Student: The target is a bacterial polymerase nucleotidyl transferase domain-containing protein.

Target sequence: MDKAKIETILKELKERLTEIYGEDLIEIVLYGSYARGEASEDSDIDIFVLLKKVKNPFKERQKFAQIVWELSLKNDIVISALPVEYEQFQNKSLPIFCQAREEGVMI

Starting minibinder: MRERLLEALLRIAERFKGSQGDPDVRFALLLARRTNDLDRIERKLKEQGSFFGELGKTDEEYREAFREALEAIRAQ

The predicted pose of the binder on its target:
Amino acid sequence: MDKAKIETILKELKERLTEIYGEDLIEIVLYGSYARGEASEDSDIDIFVLLKKVKNPFKERQKFAQIVWELSLKNDIVISALPVEYEQFQNKSLPIFCQAREEGVMI
Amino acid sequence: MRERLLEALLRIAERFKGSQGDPDVRFALLLARRTNDLDRIERKLKEQGSFFGELGKTDEEYREAFREALEAIRAQ
Repeated sequence: MDKAKIETILKELKERLTEIYGEDLIEIVLYGSYARGEASEDSDIDIFVLLKKVKNPFKERQKFAQIVWELSLKNDIVISALPVEYEQFQNKSLPIFCQAREEGVMI
Repeated sequence: MRERLLEALLRIAERFKGSQGDPDVRFALLLARRTNDLDRIERKLKEQGSFFGELGKTDEEYREAFREALEAIRAQ
């Protein structure tokens, strides 16, 4: 998958999420193999959806599940989108958050 | 593309439609459409479960959907 194509898809995702969240959407962070430049044709696109508040990530994920599904099918890709509270992303020492802070690409 | 796996996941997706497990079954469907590597599909599902576990979060519908999707993959 061409990097420019991925960025175009993720900008569309950000537009759709902004319609839902407005100012509560802080950032979309691309992480994983695409962020490192190590992706293959079969790699999924890993993103964090950083929001001001996330009390229940399962209910939160439900709010954008259809959008992620539609964009994945439309573009023949797999998007893995996980909602994360911005303060937790910044403050927790989870390895995946540390890697995303170091290597991630802000959309 | 494995028609049996895809059919099983579609039936699971219908049962979990609109629930907290719905996104997991959809994720499994997207993966199964693009690869026949069953171990890779299983690994990707488990990576999401590990993420929620490290945050100390769980949900019964999520767990039920995850278990059923995993069983469908393993039955192949």

All structures and binding changes here are computed, not measured.

In the binder, Phe51 sits against target Phe48, Leu82, Ile96 and Phe97, and Leu55 against target Lys92, Leu94 and Phe97. Is F51M with L55K an upgrade?

Tutor: No, it's a large predicted downgrade, with no reliable binding pose. Losing a ring and adding charge probably suits this greasy patch poorly.

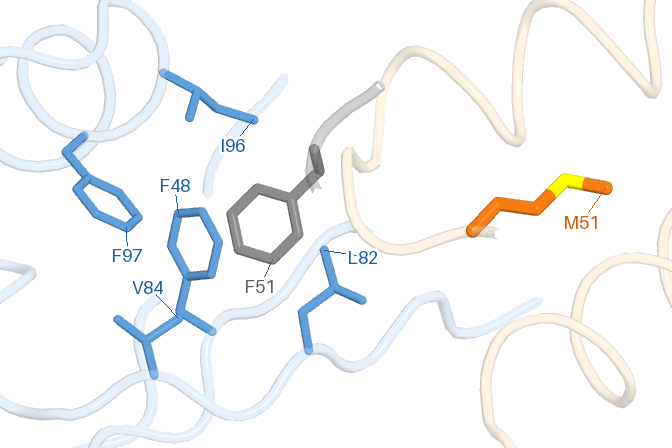
F51M overlaid on the parent pose near target Phe48 and Phe97, with old side chain gray, new orange and target residues blue. Only one of the repeated predictions is pictured each time, with dashes for its possible hydrogen bonds; some don't hold up in repeat predictions, and the text doesn't count them.

Student: Binder Arg26 contacts target Gln66 and Trp69; Leu30 meets Trp69, Ser72, Leu73 and Val78; Arg40 bonds to Asp42's backbone. If I keep only improvements, does R26Q, L30I and R40V qualify?

Tutor: It doesn't; predicted binding drops sharply and placement becomes uncertain. Isoleucine's early branch may fit poorly, but losing either arginine could also matter.

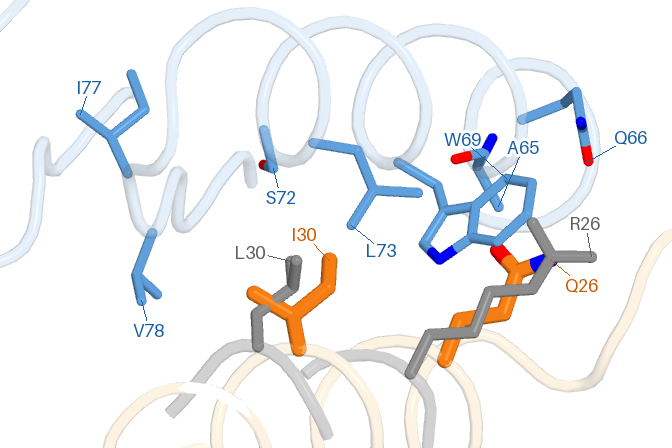
L30I and R26Q near target Gln66, Trp69 and Leu73.

Student: Binder loop residues Ser19 and Asp59 respectively hydrogen-bond to target Gln62 and touch target Phe58. How do S19N and D59S change affinity?

Tutor: They probably lower it greatly, leaving no dependable pose. Ser19 bonds through its backbone, so the contacts don't explain this.

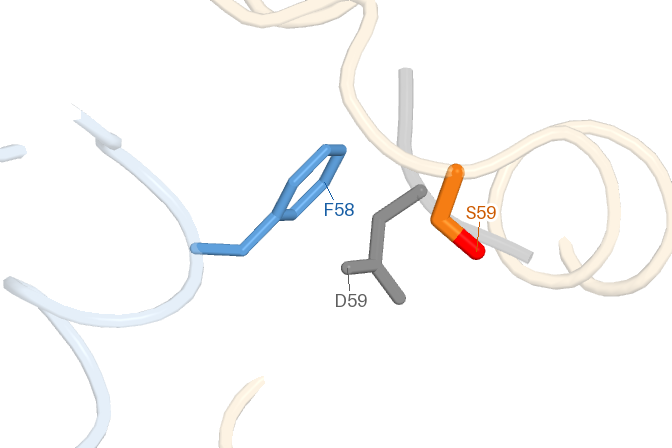
D59S beside target Phe58.

Student: Binder Arg33 touches target Leu73, Lys57 lies against target Pro57 and Phe58, and Thr58 grazes that phenylalanine. Do R33V, K57I and T58F raise, lower or preserve binding?

Tutor: They lower it steeply in the prediction, and no clear pose emerges. Bulky hydrophobic residues may distort the binder's loop.

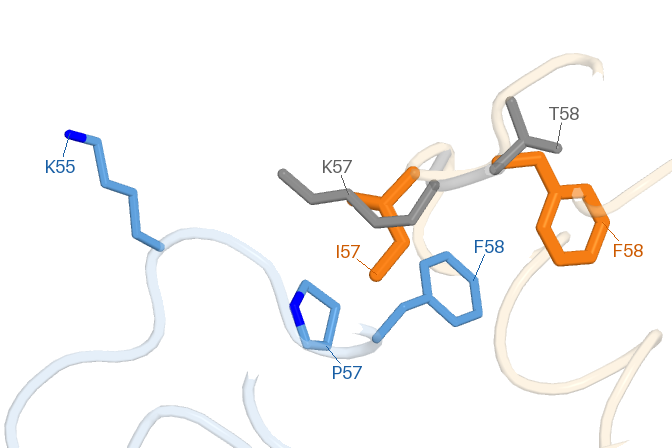
K57I and T58F near target Pro57 and Phe58.

Student: Binder Gly18's backbone bonds to target Gln62, Phe51 occupies the hydrophobic patch, and Tyr62 touches target Phe58. Is G18H, F51V and Y62I an upgrade?

Tutor: No, it's a major predicted downgrade, without a trustworthy pose. Valine may underfill the patch, and the loop may need glycine's flexibility.

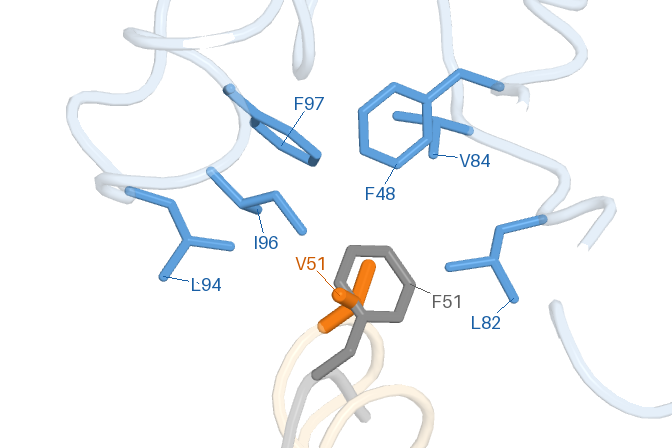
F51V near target Phe48, Leu82 and Phe97.

Student: Does R26K with K57Y qualify as an improvement? The old residues contact target Gln66 and Trp69, and target Pro57 and Phe58, respectively.

Tutor: It doesn't; predicted binding is about flat, so the parent sequence stays. Binder Lys26 keeps Trp69 but loses the Gln66 hydrogen bond, while Tyr57 retains the old contacts. That bond looks dispensable, unless tyrosine compensates.

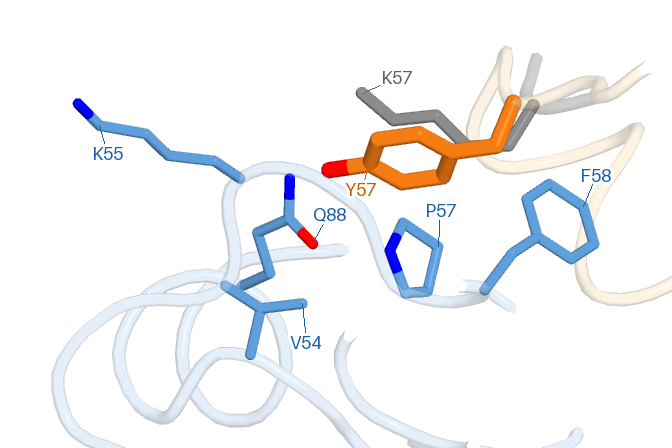
K57Y beside target Pro57 and Phe58.

Student: How do R26M, F51I and Y62E change affinity? They alter the binder's contacts with target Trp69, the hydrophobic patch and Phe58.

Tutor: They probably lower it a lot. Binder Met26 reaches target Ala65 and Trp69, and Glu62 still touches Phe58, but Ile51 only brushes the patch. The binder's backbone bonds to Gln62 also disappear, suggesting that a poorly filled patch loosens the wider interface.

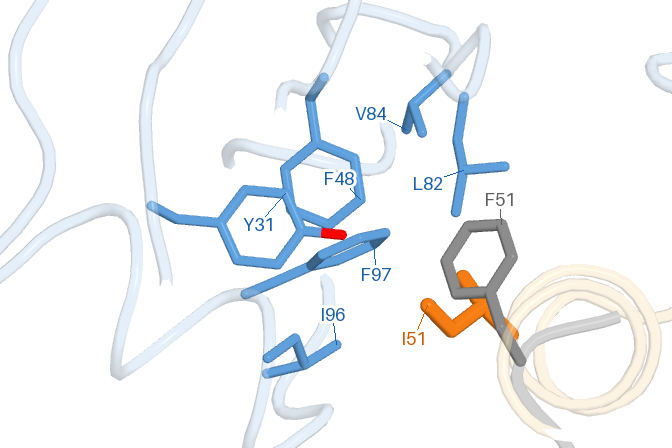
F51I near target Tyr31, Phe48 and Phe97.

Student: Binder Arg34 forms a salt bridge with target Asp76, bonds to the Glu41 and Asp76 backbones, and touches Ile77 and Val78. Phe51 sits in the patch. Do R34L and F51Y raise, lower or preserve binding?

Tutor: They lower predicted binding heavily, with no settled pose. Leucine cannot make those polar contacts, and tyrosine may bury a hydroxyl without a partner.

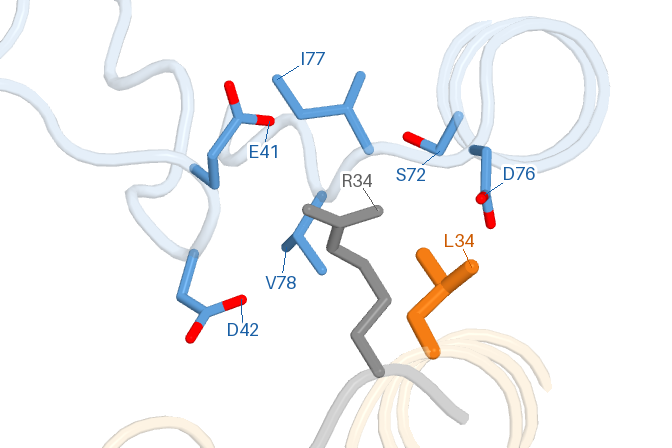
R34L near target Asp76 and Val78.

Student: Binder Asp24 pairs with target Arg61, Leu30 rests by Trp69 and Leu73, and Leu55 by Leu94 and Phe97. Is D24N, L30E and L55F an upgrade?

Tutor: No, it's a severe predicted downgrade, and the pose is unresolved. Removing a salt bridge, burying a charge or crowding the patch could each contribute.

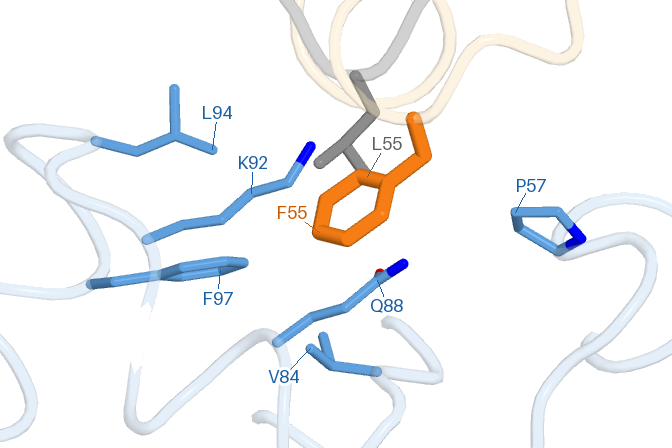
L55F near target Lys92, Leu94 and Phe97.

Student: Does R34K, G49H and Y62N qualify as an improvement? Binder Arg34 holds target Asp76, Gly49 has no steady partner, and Tyr62 touches Phe58.

Tutor: It qualifies; predicted binding goes up, and this becomes the parent sequence. Binder Lys34 keeps the Asp76 salt bridge and backbone bond but releases Glu41 and Ile77. Asn62 still touches Phe58, and His49 makes no lasting contact. The contacts don't explain the gain, though replacing glycine may steady that helix.

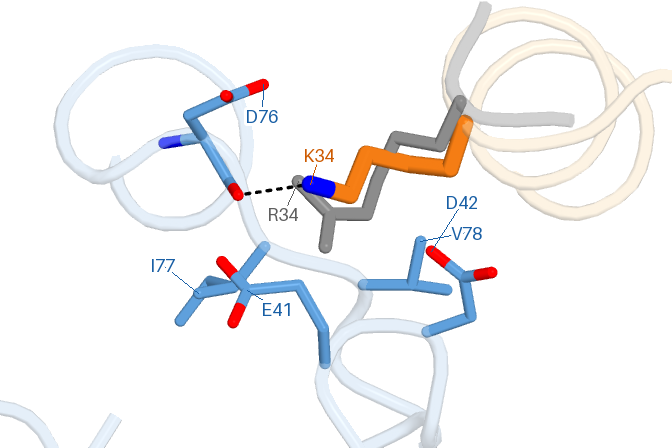
R34K near target Glu41, Asp76 and Val78.

Student: Binder Lys57 and Asp59 both touch target Phe58, and Lys57 also meets target Pro57. How do K57R and D59L change affinity?

Tutor: They probably lower it markedly. Binder Arg57 leaves Phe58 and bonds to the target's Val54 and Lys55 backbones, while Leu59 keeps Phe58. Binder Gln48 gains a bond to target Arg61, but Gly18 loses Gln62, and Gln20 loses Phe58 and Lys59. The new bonds may come at that loop's expense.

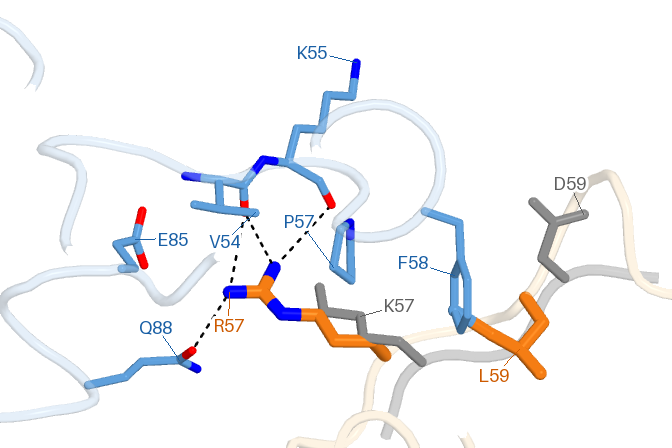
K57R and D59L near target Val54, Lys55 and Phe58.

Student: Binder Leu31 touches target Val78, and Asn62 touches Phe58. Do L31W and N62W raise, lower or preserve binding?

Tutor: They lower it substantially, as modelled, with no credible pose. Tryptophan may be too large at either site.

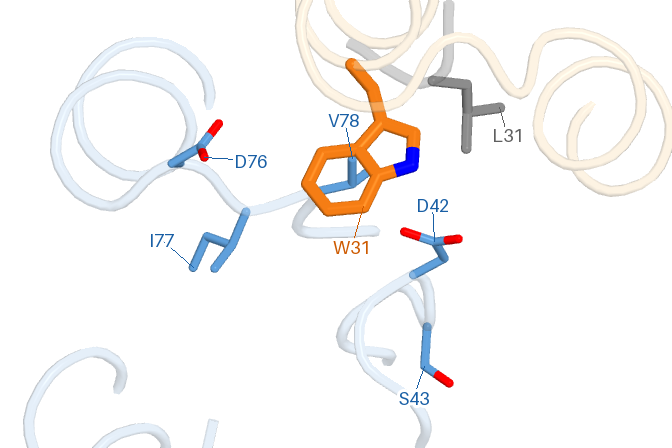
L31W overlaid on the parent pose near target Ile77 and Val78.

Student: Binder Arg26 contacts target Gln66 and Trp69, Phe27 covers Val78 and Ser80, and Lys57 meets Pro57 and Phe58. Is R26M, F27E and K57L an upgrade?

Tutor: No, it's a big predicted downgrade. Binder Glu27 gains a salt bridge to target Arg61 and a bond to Ser80, but leaves Val78. Met26 keeps only Trp69, Leu57 keeps only target Pro57, and binder Gly18, Gln20 and Pro23 lose contacts. The new polar bonds apparently cannot offset those losses.

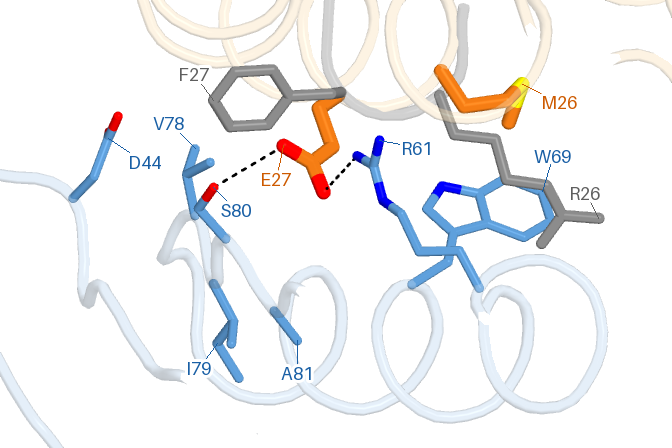
F27E and R26M near target Arg61, Trp69 and Ser80.

Student: Binder Phe52 touches target Pro57, Phe58, Arg61, Leu82 and Pro83, while Lys57 and Thr58 border target Phe58. Does F52M, K57P and T58A qualify as an improvement?

Tutor: It qualifies; predicted binding rises, so all three carry forward. Binder Met52 keeps those partners except Pro83, and the new proline's backbone bonds to target Asn56. Binder Ala58 and His49 now meet target Phe58 as Asp59 leaves it, and Gln48 bonds to Arg61. A stiffer, more compact loop may fit better, though no mutation is isolated.

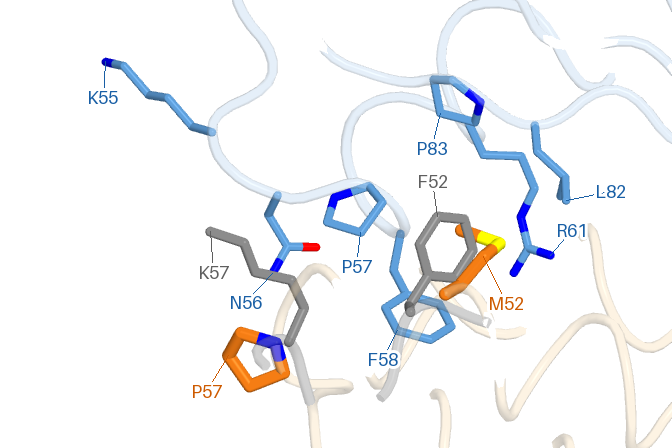
F52M and K57P near target Asn56, Phe58 and Leu82.

Student: Binder Leu29 touches target Trp69, and Lys44 pairs with target Asp44. How do L29I and K44R change affinity?

Tutor: They probably raise it, and both join the parent sequence. Binder Ile29 keeps Trp69, while Arg44 bridges to target Asp44 and Asp46, although Pro23 loses a contact with Gln62. Arginine's broad charged tip plausibly suits the neighbouring acids.

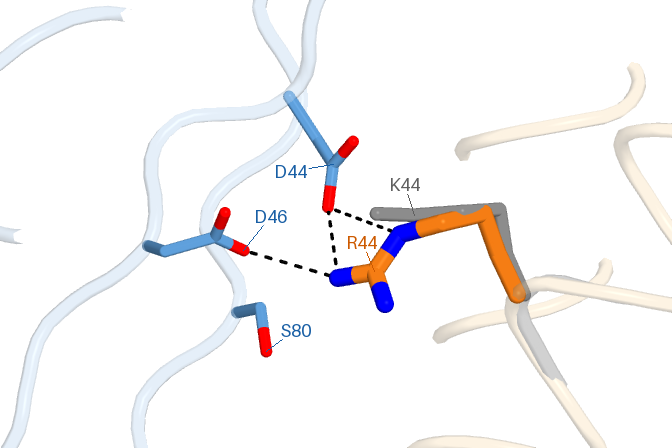
K44R near target Asp44 and Asp46.

Student: Binder Pro23 rests on target Arg61 and Ala65, Arg26 contacts Gln66 and Trp69, and binder Pro57 bonds to Asn56. Do P23G, R26Q and P57M raise, lower or preserve binding?

Tutor: They lower predicted binding considerably. Binder Gly23 only skims Arg61, Gln26 loses Gln66, and Met57 keeps the backbone bond. Removing the prolines may cost both packing and rigidity.

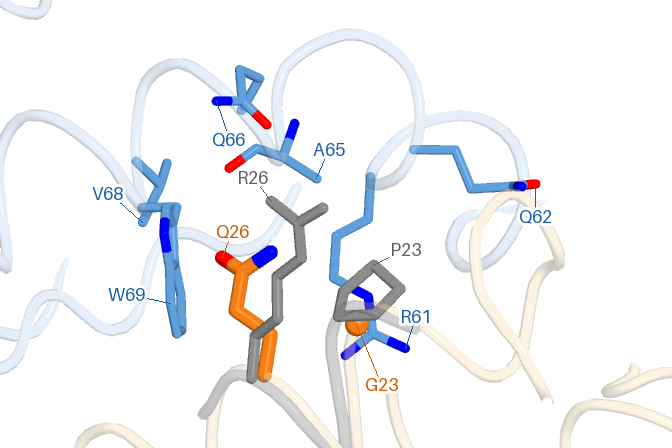
R26Q and P23G near target Arg61, Ala65 and Trp69.

Student: Which design comes out best?

Tutor: The one carrying L29I, R34K, K44R, G49H, F52M, K57P, T58A and Y62N. It has a confidently modelled interface and is predicted to bind far better than the start.

Final sequence: MRERLLEALLRIAERFKGSQGDPDVRFAILLARKTNDLDRIERRLKEQHSFMGELGPADEENREAFREALEAIRAQ

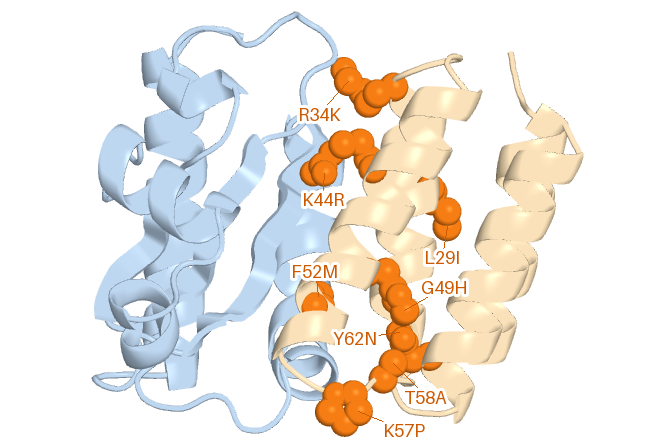
The final complex, with target pale blue, binder pale orange and mutated side chains as orange spheres.

Student: What does this target want from a binder?

Tutor: The predictions favor hydrophobic cover: binder Phe51 on the target's Phe48, Leu82, Ile96 and Phe97 patch, with Met52 and Leu55 nearby, Phe27 over Val78, and Leu30 by Trp69 and Leu73. They also favor complementary charges: binder Lys34 for target Asp76, Arg44 for Asp44 and Asp46, and Asp24 for Arg61.

Binder Gly18 and Ser19 hold target Gln62 through their backbones, with Pro23 packed nearby, while compact residues at binder positions 57 and 58 suit the region around target Asn56 and Phe58.

The predictions argue against replacing Phe51, putting charges at 27, 30 or 55, or adding tryptophans at 31 and 62. Every step combines mutations, so these single-position preferences remain inferences.